# Antibody Fv designs against thioredoxin reductase

Thioredoxin reductase target (possibly a single domain): MSKFGELIDVNIPVLLDFFAEESEPSKAMHDVLHDVAAALGDKAKVIKIDVEKNQELTEALRVKGLPTLIVYKDGEMKWRHTGTQDANTLISIIEEYL

Starting Fv (chains numbered sequentially; H: and L: mark its residues, and target residues have no prefix): VH: EVQLVESGGGLIQPGGSLRLSCAASGLTVSDYAMSWVRQAPGKGLEWVSVLNVKGSTKYAGSVKGRFTISRDNSKNTLYLQMNSLRAEDTAVYYCARLTLMQYYDVWGQGTTVTVSS VL: DIQMTQSPSSLSASVGDRVTITCRASQSVSDFLNWYQQKPGKAPKLLIYAADDLESGVPSRFSGSGSGTDFTLTISSLQPEDFATYYCQQTKSGGPYTFGPGTKVDIK

Folding the sequences together gives this model.
């Protein structure tokens, strides 16, 4: 929990993608997140979180469906979405917090 | 099992200073975002401040520049340094843990600050 | 800052009544809205988070609804232990995470 708290308490946007290997919609986000990371560079962080390897965090964030996408900045949740999302929409959301 | 205990409240004159403490047990203060929330007599809840895990802080406009939130990890204690106190700062002050879902799940019992001449 | 209002400011009700409390934000907070219960001399207790999600251990007679700017807390059948003050809180825009002014539910 403290390592995650440090991860999100930064002055650039952090996009989290909660995924699982058995969830095809969550695996489909890989290419989307690659495009988001390429577009934003060092202006944002893009982090994938395997829910099977991060069960305590997944439960603490009440992740119920996959993928779940969350944007943090300065330790604050700014945006949250359950389900897939396209790269242009994610870039637009994150650019709001640059 | 998880407990927050505030102390350091009391009666103080306008313009005075006071430091509130919030001692934690069953949780590590540095692992969570921590806040002060106050409640004036007969009034509603007012958010005061937050200290995030890496040390970033935010304050309500009414206390900005006068109050400082901090922690001492070796004592597992959160602090609120209150300077230039005013009558309108009279309240019960709660410390509380902010969850990652952005609600307060653990609260102390509160400590009372009365600012009066 | 996002201003929060609640309606009504107080109400009187009998055991078994359906109680509805509303909360309005001055701008959209999406579903970043919590509800707390506070009894005299006690710290607040979380009831609802994310507008409509019930906290563990909270009775199912409590429910939340709404998104954006308009939110409702409902108690389907009021019980003696529900006489308290209820606060909404927005957490969309941190610092301040603004509370509503409260709604006092009294015995009729």

All structures and effects were computed, with outcomes drawn from comparisons of modelled interfaces rather than from measurement.

## Heavy-chain loops and the rim near Glu76

The first design put proline in place of H:Asn52, which grazed Asp9 and Asp74, and asparagine in place of L:Gly94, which grazed Glu76. Predicted binding was reduced. L:Asn94 packed against Glu76, but H:Pro52 made no steady contact, and neighbouring residues lost their packing on Ser2, Gly5 and Glu6. Proline may have constrained the loop.

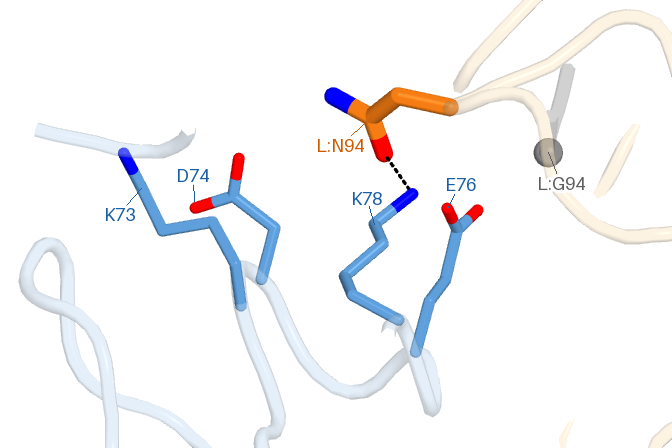
Asparagine in place of L:Gly94 near Glu76 and Lys78, with the old side chain gray, the new one orange and target residues blue. The close-ups each come from a single predicted structure, whose polar contacts are dashed; some don't hold up in repeat predictions, and the text doesn't count them.

The same positions next received tyrosine in place of H:Asn52 and serine in place of L:Gly94. Predicted binding was essentially unchanged. Both hydrogen-bonded to Glu76, and the tyrosine also packed against Asp9 and Gly75, so the added contacts did not explain the result.

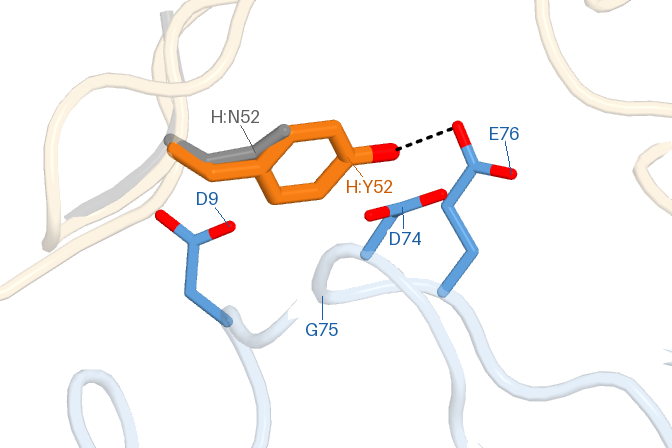
Tyrosine in place of H:Asn52, with Asp9, Gly75 and Glu76.

In CDR-H3, methionine in place of H:Leu100 was paired with tyrosine in place of H:Gln102. The leucine had packed on Met1, Phe4 and Leu61 and made a backbone hydrogen bond to Tyr72; the glutamine had touched Glu76 and bonded to the Met77 backbone. Predicted affinity was lower. The pose shifted and these positions lost Met1, Tyr72 and Glu76, suggesting a poorer fit for the new side chains.

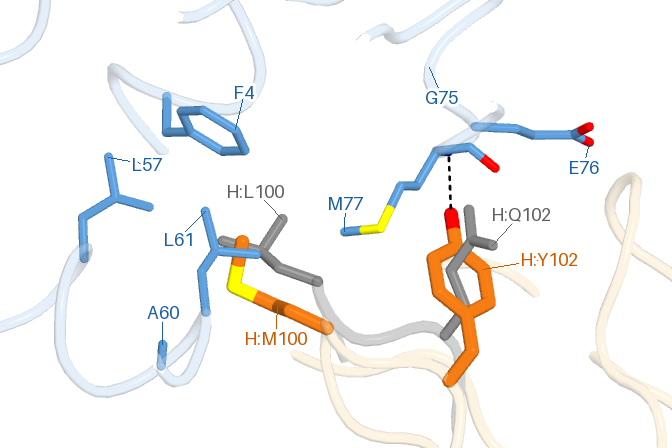
Methionine in place of H:Leu100 and tyrosine in place of H:Gln102, with Phe4, Leu61 and Met77.

Leucine in place of H:Val53, which packed on Gly5, was combined with phenylalanine in place of L:Gly94, beside Glu76. Predicted binding stayed about the same. Both larger side chains only brushed the target, probably burying little extra surface.

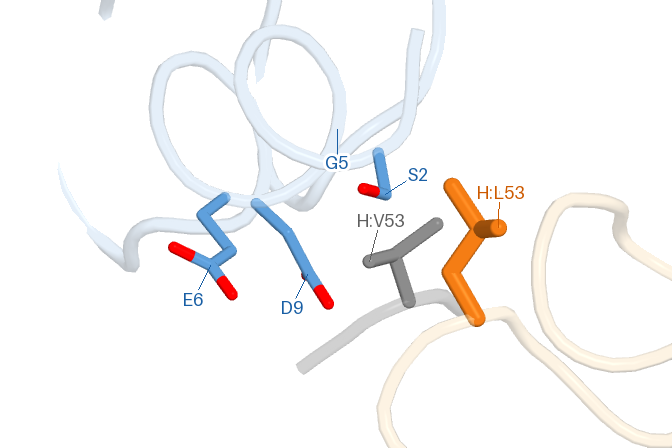
Leucine in place of H:Val53, with Gly5 and Glu6.

Another design had proline in place of H:Val53 and glutamine in place of L:Glu55, a salt-bridge partner of Arg62. Predicted affinity hardly moved. The Gly5 contact disappeared, while the glutamine hydrogen-bonded to Arg62, perhaps compensating for the lost charge pair.

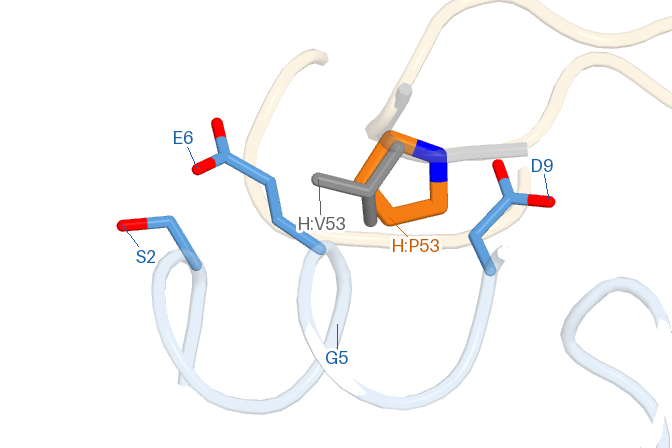
Proline in place of H:Val53, with Gly5 and Asp9.

## Around Arg62 and Lys78

Phenylalanine in place of H:Tyr103, which hydrogen-bonded to Arg62, accompanied tyrosine in place of L:Lys92, which bonded to the Lys78 backbone. Predicted binding was improved, and this design became the current lead, carrying both swaps forward. H:Phe103 packed on Arg62, while L:Tyr92 packed on Lys78 and hydrogen-bonded to it and to the target's Tyr97. Removing a positive charge near Lys78 may have helped, though neither swap was tested alone.

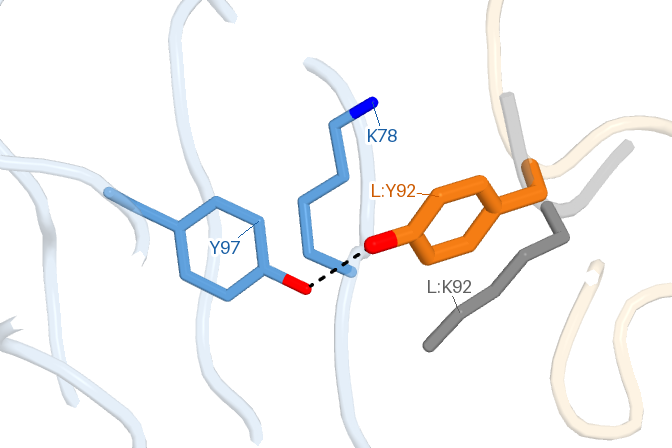
Tyrosine in place of L:Lys92, with target residues Lys78 and Tyr97.

The current lead then received glutamate in place of L:Tyr49 and arginine in place of L:Tyr97. These tyrosines had packed against and hydrogen-bonded to Arg62 and Glu76, respectively. Predicted affinity was much lower. Both salt bridges formed, but L:Tyr92 lost hold of Lys78. Charge pairs are costly to desolvate and may have been poor substitutes for the rings.

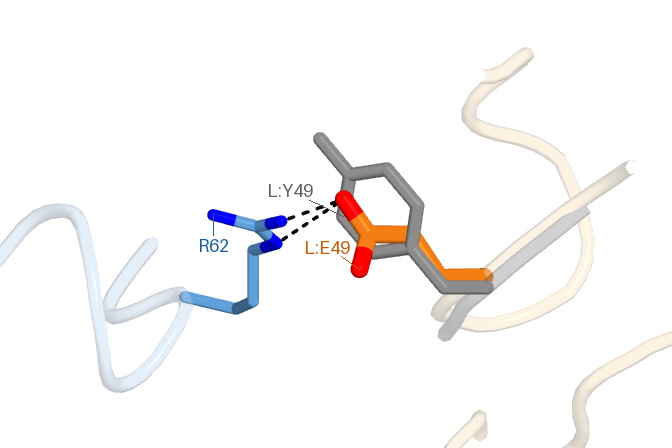
Glutamate in place of L:Tyr49 beside Arg62, with the old binder superimposed on the new pose.

Isoleucine in place of L:Phe32, which lay against Met77, Lys78 and Trp79, was tried with glutamate in place of L:Tyr92, the partner of Lys78 and Tyr97. Predicted binding was greatly reduced. The complex could not be modelled reliably, so the loss of aromatic packing was only a possible cause.

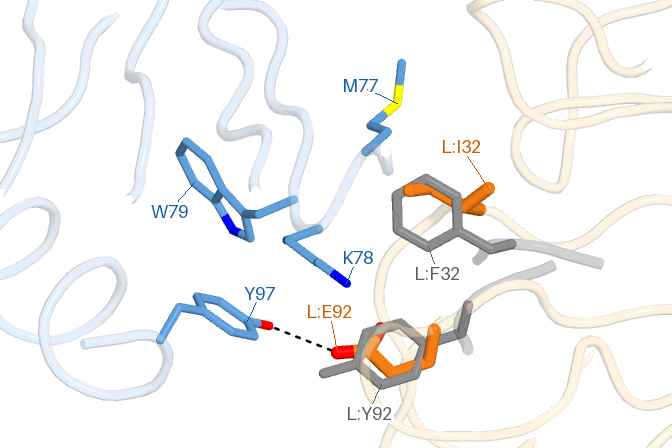
Isoleucine in place of L:Phe32 and glutamate in place of L:Tyr92, with Met77, Lys78 and Trp79.

## The N-terminal face and neighbouring contacts

Glycine in place of H:Lys54, which packed on Asp9 and bonded to its backbone, came with asparagine in place of L:Gly94, whose backbone now bonded to Glu76. The design had lower predicted affinity. The asparagine added a hydrogen bond to Lys78, but the glycine scarcely reached Glu6 or Asp9. This acidic patch probably suited lysine's length and charge.

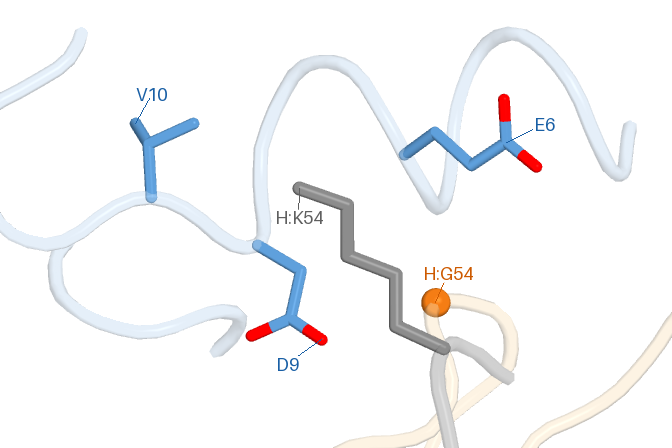
Glycine in place of H:Lys54, with Glu6 and Asp9.

Proline in place of H:Leu100, which packed on Met1, Phe4 and Leu61, was paired with phenylalanine in place of L:Tyr49, beside Arg62. A large reduction in predicted binding followed. The proline no longer reached Met1, the phenylalanine lacked the hydroxyl that had bonded to Arg62, and H:Met101 also lost Arg62. Either swap could have loosened the fit.

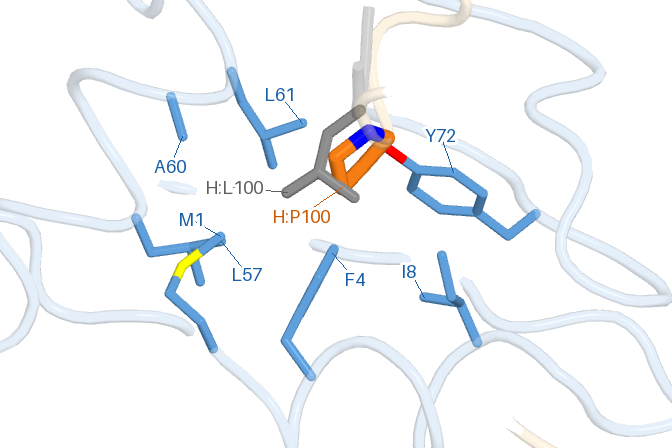
Proline in place of H:Leu100, with Met1, Phe4 and Leu61.

Tyrosine in place of H:Lys54, on Asp9, was combined with tyrosine in place of H:Gln102, on Met77. Predicted affinity fell sharply. H:Tyr102 kept the Met77 contacts, but H:Tyr54 left Asp9 for Gly5, and L:Tyr92 lost its partners. The bulky rings may have disturbed how the Fv sat.

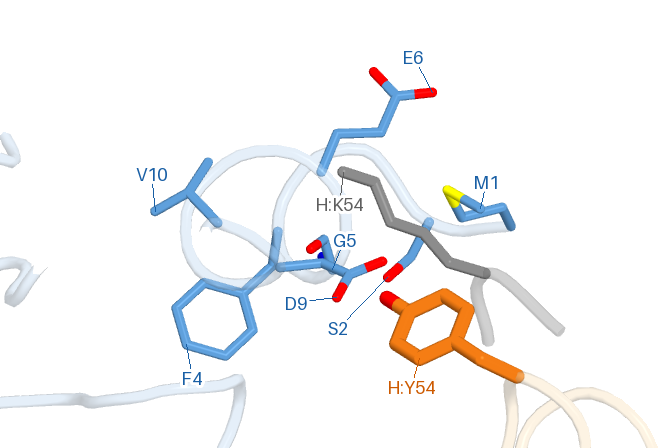
Tyrosine in place of H:Lys54, with Gly5, Glu6 and Asp9.

## The Glu76–Arg80 strand and its surroundings

Glutamine in place of L:Glu55, the salt-bridge partner of Arg62, returned alongside tyrosine in place of L:Gly94, which bonded to Glu76. Predicted binding was reduced. The glutamine again hydrogen-bonded to Arg62 and the tyrosine packed on Glu76, but the salt bridge from H:Lys58 to Glu76 disappeared. Losing two charge pairs may have outweighed the added packing.

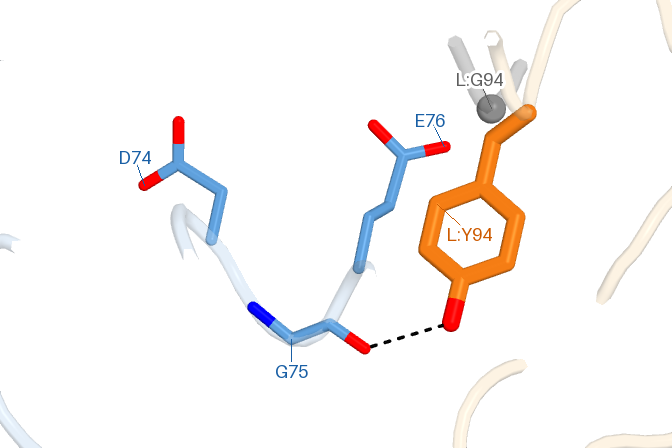
Tyrosine in place of L:Gly94, with Gly75 and Glu76.

Histidine in place of H:Asn52, which grazed Asp9, was paired with tryptophan in place of L:Tyr97, which packed against and bonded to Glu76. Predicted affinity was higher, and the current lead took on both swaps. The histidine packed on Asp9, Gly75 and Glu76 and hydrogen-bonded to Glu76. The tryptophan also packed on Glu76, although L:Tyr92 loosened from Lys78. Tyrosine at H:52 had made similar contacts without a gain, so the benefit may have depended on histidine's smaller ring, the tryptophan or both.

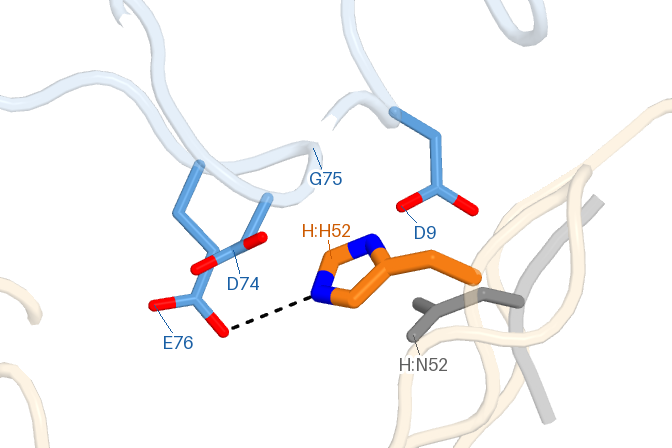
Histidine in place of H:Asn52, with Asp9, Gly75 and Glu76.

Next came lysine in place of H:Tyr32, which packed on Met1, and arginine in place of L:Tyr92, now only brushing Lys78 and Tyr97. This pair reduced predicted binding. Neither new residue made steady contact, and H:Leu100 also lost Met1. Positive charges probably suited neither the hydrophobic methionine nor the vicinity of Lys78.

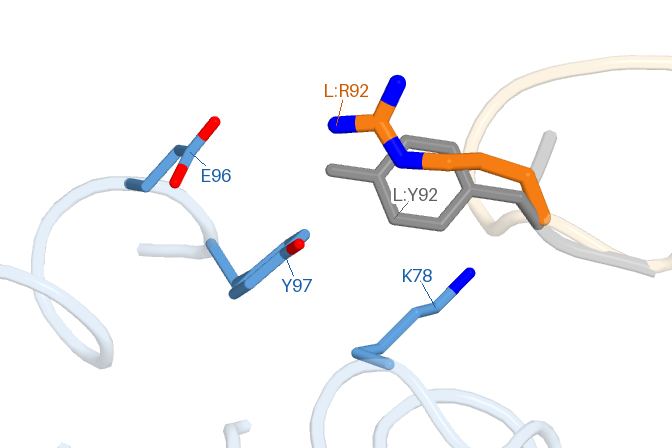
Arginine in place of L:Tyr92, with target residues Lys78, Glu96 and Tyr97.

Aspartate in place of H:Gly55, whose backbone bonded to Asp9, accompanied tyrosine in place of L:Phe32, on Met77, Lys78 and Trp79. Predicted affinity was far lower. The tyrosine bonded to the Arg80 backbone but lost Lys78 and Trp79. The aspartate kept the backbone bond, yet its charge may have repelled Asp9.

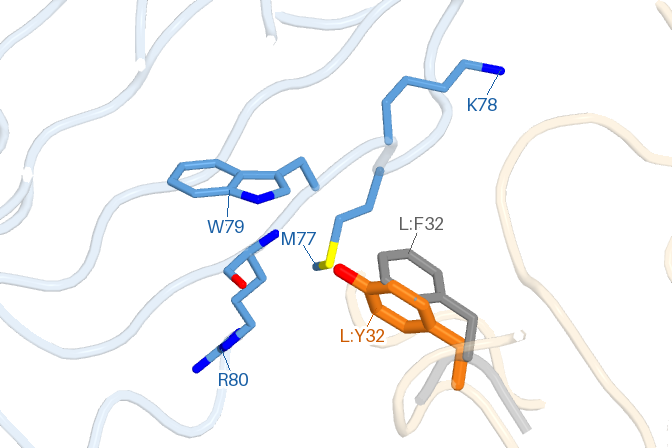
Tyrosine in place of L:Phe32, with Met77, Lys78, Trp79 and Arg80.

Arginine in place of H:Gln102 and methionine in place of L:Phe32 altered two residues that packed on Met77. Predicted binding dropped steeply. No dependable pose emerged, leaving the structural cause uncertain.

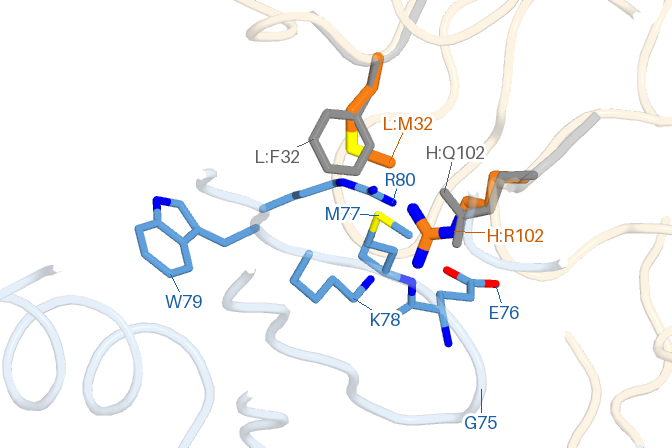
Methionine in place of L:Phe32 and arginine in place of H:Gln102 near Met77 and Trp79, with the variant superimposed on the earlier pose.

Threonine in place of H:Asp31, which packed on Ser2, was combined with valine in place of H:Gln102, which bonded to the Met77 backbone. Predicted binding was strongly reduced. Both retained their packing, but valine's side chain could not form the hydrogen bond, and H:Gly55 and H:Ser56 lost backbone bonds to Asp9. Tyrosine had kept the Met77 bond in designs that also declined, so glutamine's shape probably mattered too.

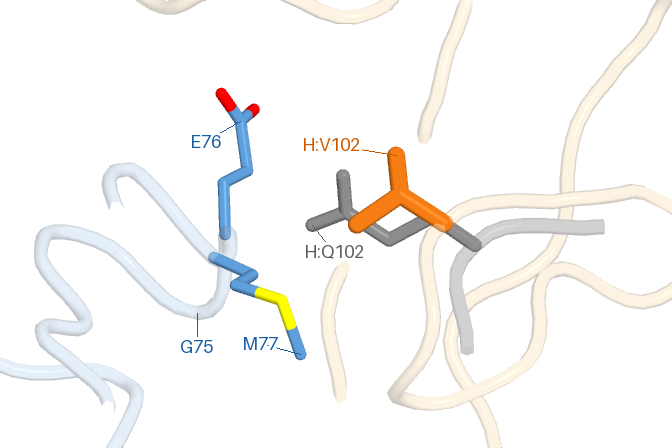
Valine in place of H:Gln102, with Glu76 and Met77.

## The overall interface

The best design carried H:His52, H:Phe103, L:Tyr92 and L:Trp97. It had a confidently modelled interface and much higher predicted affinity than the starting Fv.

Its sequence was: VH: EVQLVESGGGLIQPGGSLRLSCAASGLTVSDYAMSWVRQAPGKGLEWVSVLHVKGSTKYAGSVKGRFTISRDNSKNTLYLQMNSLRAEDTAVYYCARLTLMQFYDVWGQGTTVTVSS VL: DIQMTQSPSSLSASVGDRVTITCRASQSVSDFLNWYQQKPGKAPKLLIYAADDLESGVPSRFSGSGSGTDFTLTISSLQPEDFATYYCQQTYSGGPWTFGPGTKVDIK

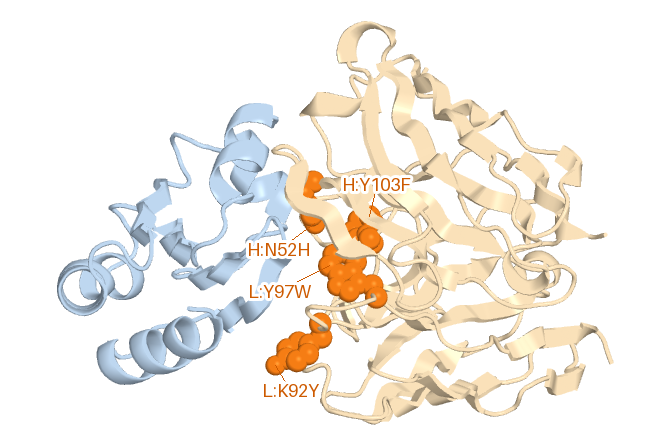
The whole final complex, with the target pale blue, the binder pale orange and side chains differing from the start as orange spheres.

Because all swaps came in pairs, preferences at single positions remained inferences. The predictions favored hydrophobic H:Leu100 and H:Met101 around Phe4 and Leu61, a slender hydrogen-bonding glutamine at H:102 against Met77, and phenylalanine at L:32 across Met77 to Trp79. Every design altering H:Leu100, H:Gln102 or L:Phe32 had lower predicted affinity.

At Glu76, they favored the rings of H:His52 and L:Trp97 beside the positive H:Lys58. Asp9 suited H:Lys54 and backbone hydrogen bonds from CDR-H2, while Arg62 suited the ring and hydroxyl of L:Tyr49, supported by L:Glu55. H:Phe103 and L:Tyr92 belonged to the best design but made little direct contact in it.

The predictions disfavored trading interface aromatics for charged residues, even where salt bridges formed, and adding negative charge beside Asp9. No design that enlarged L:Gly94 or replaced H:Val53 improved predicted binding.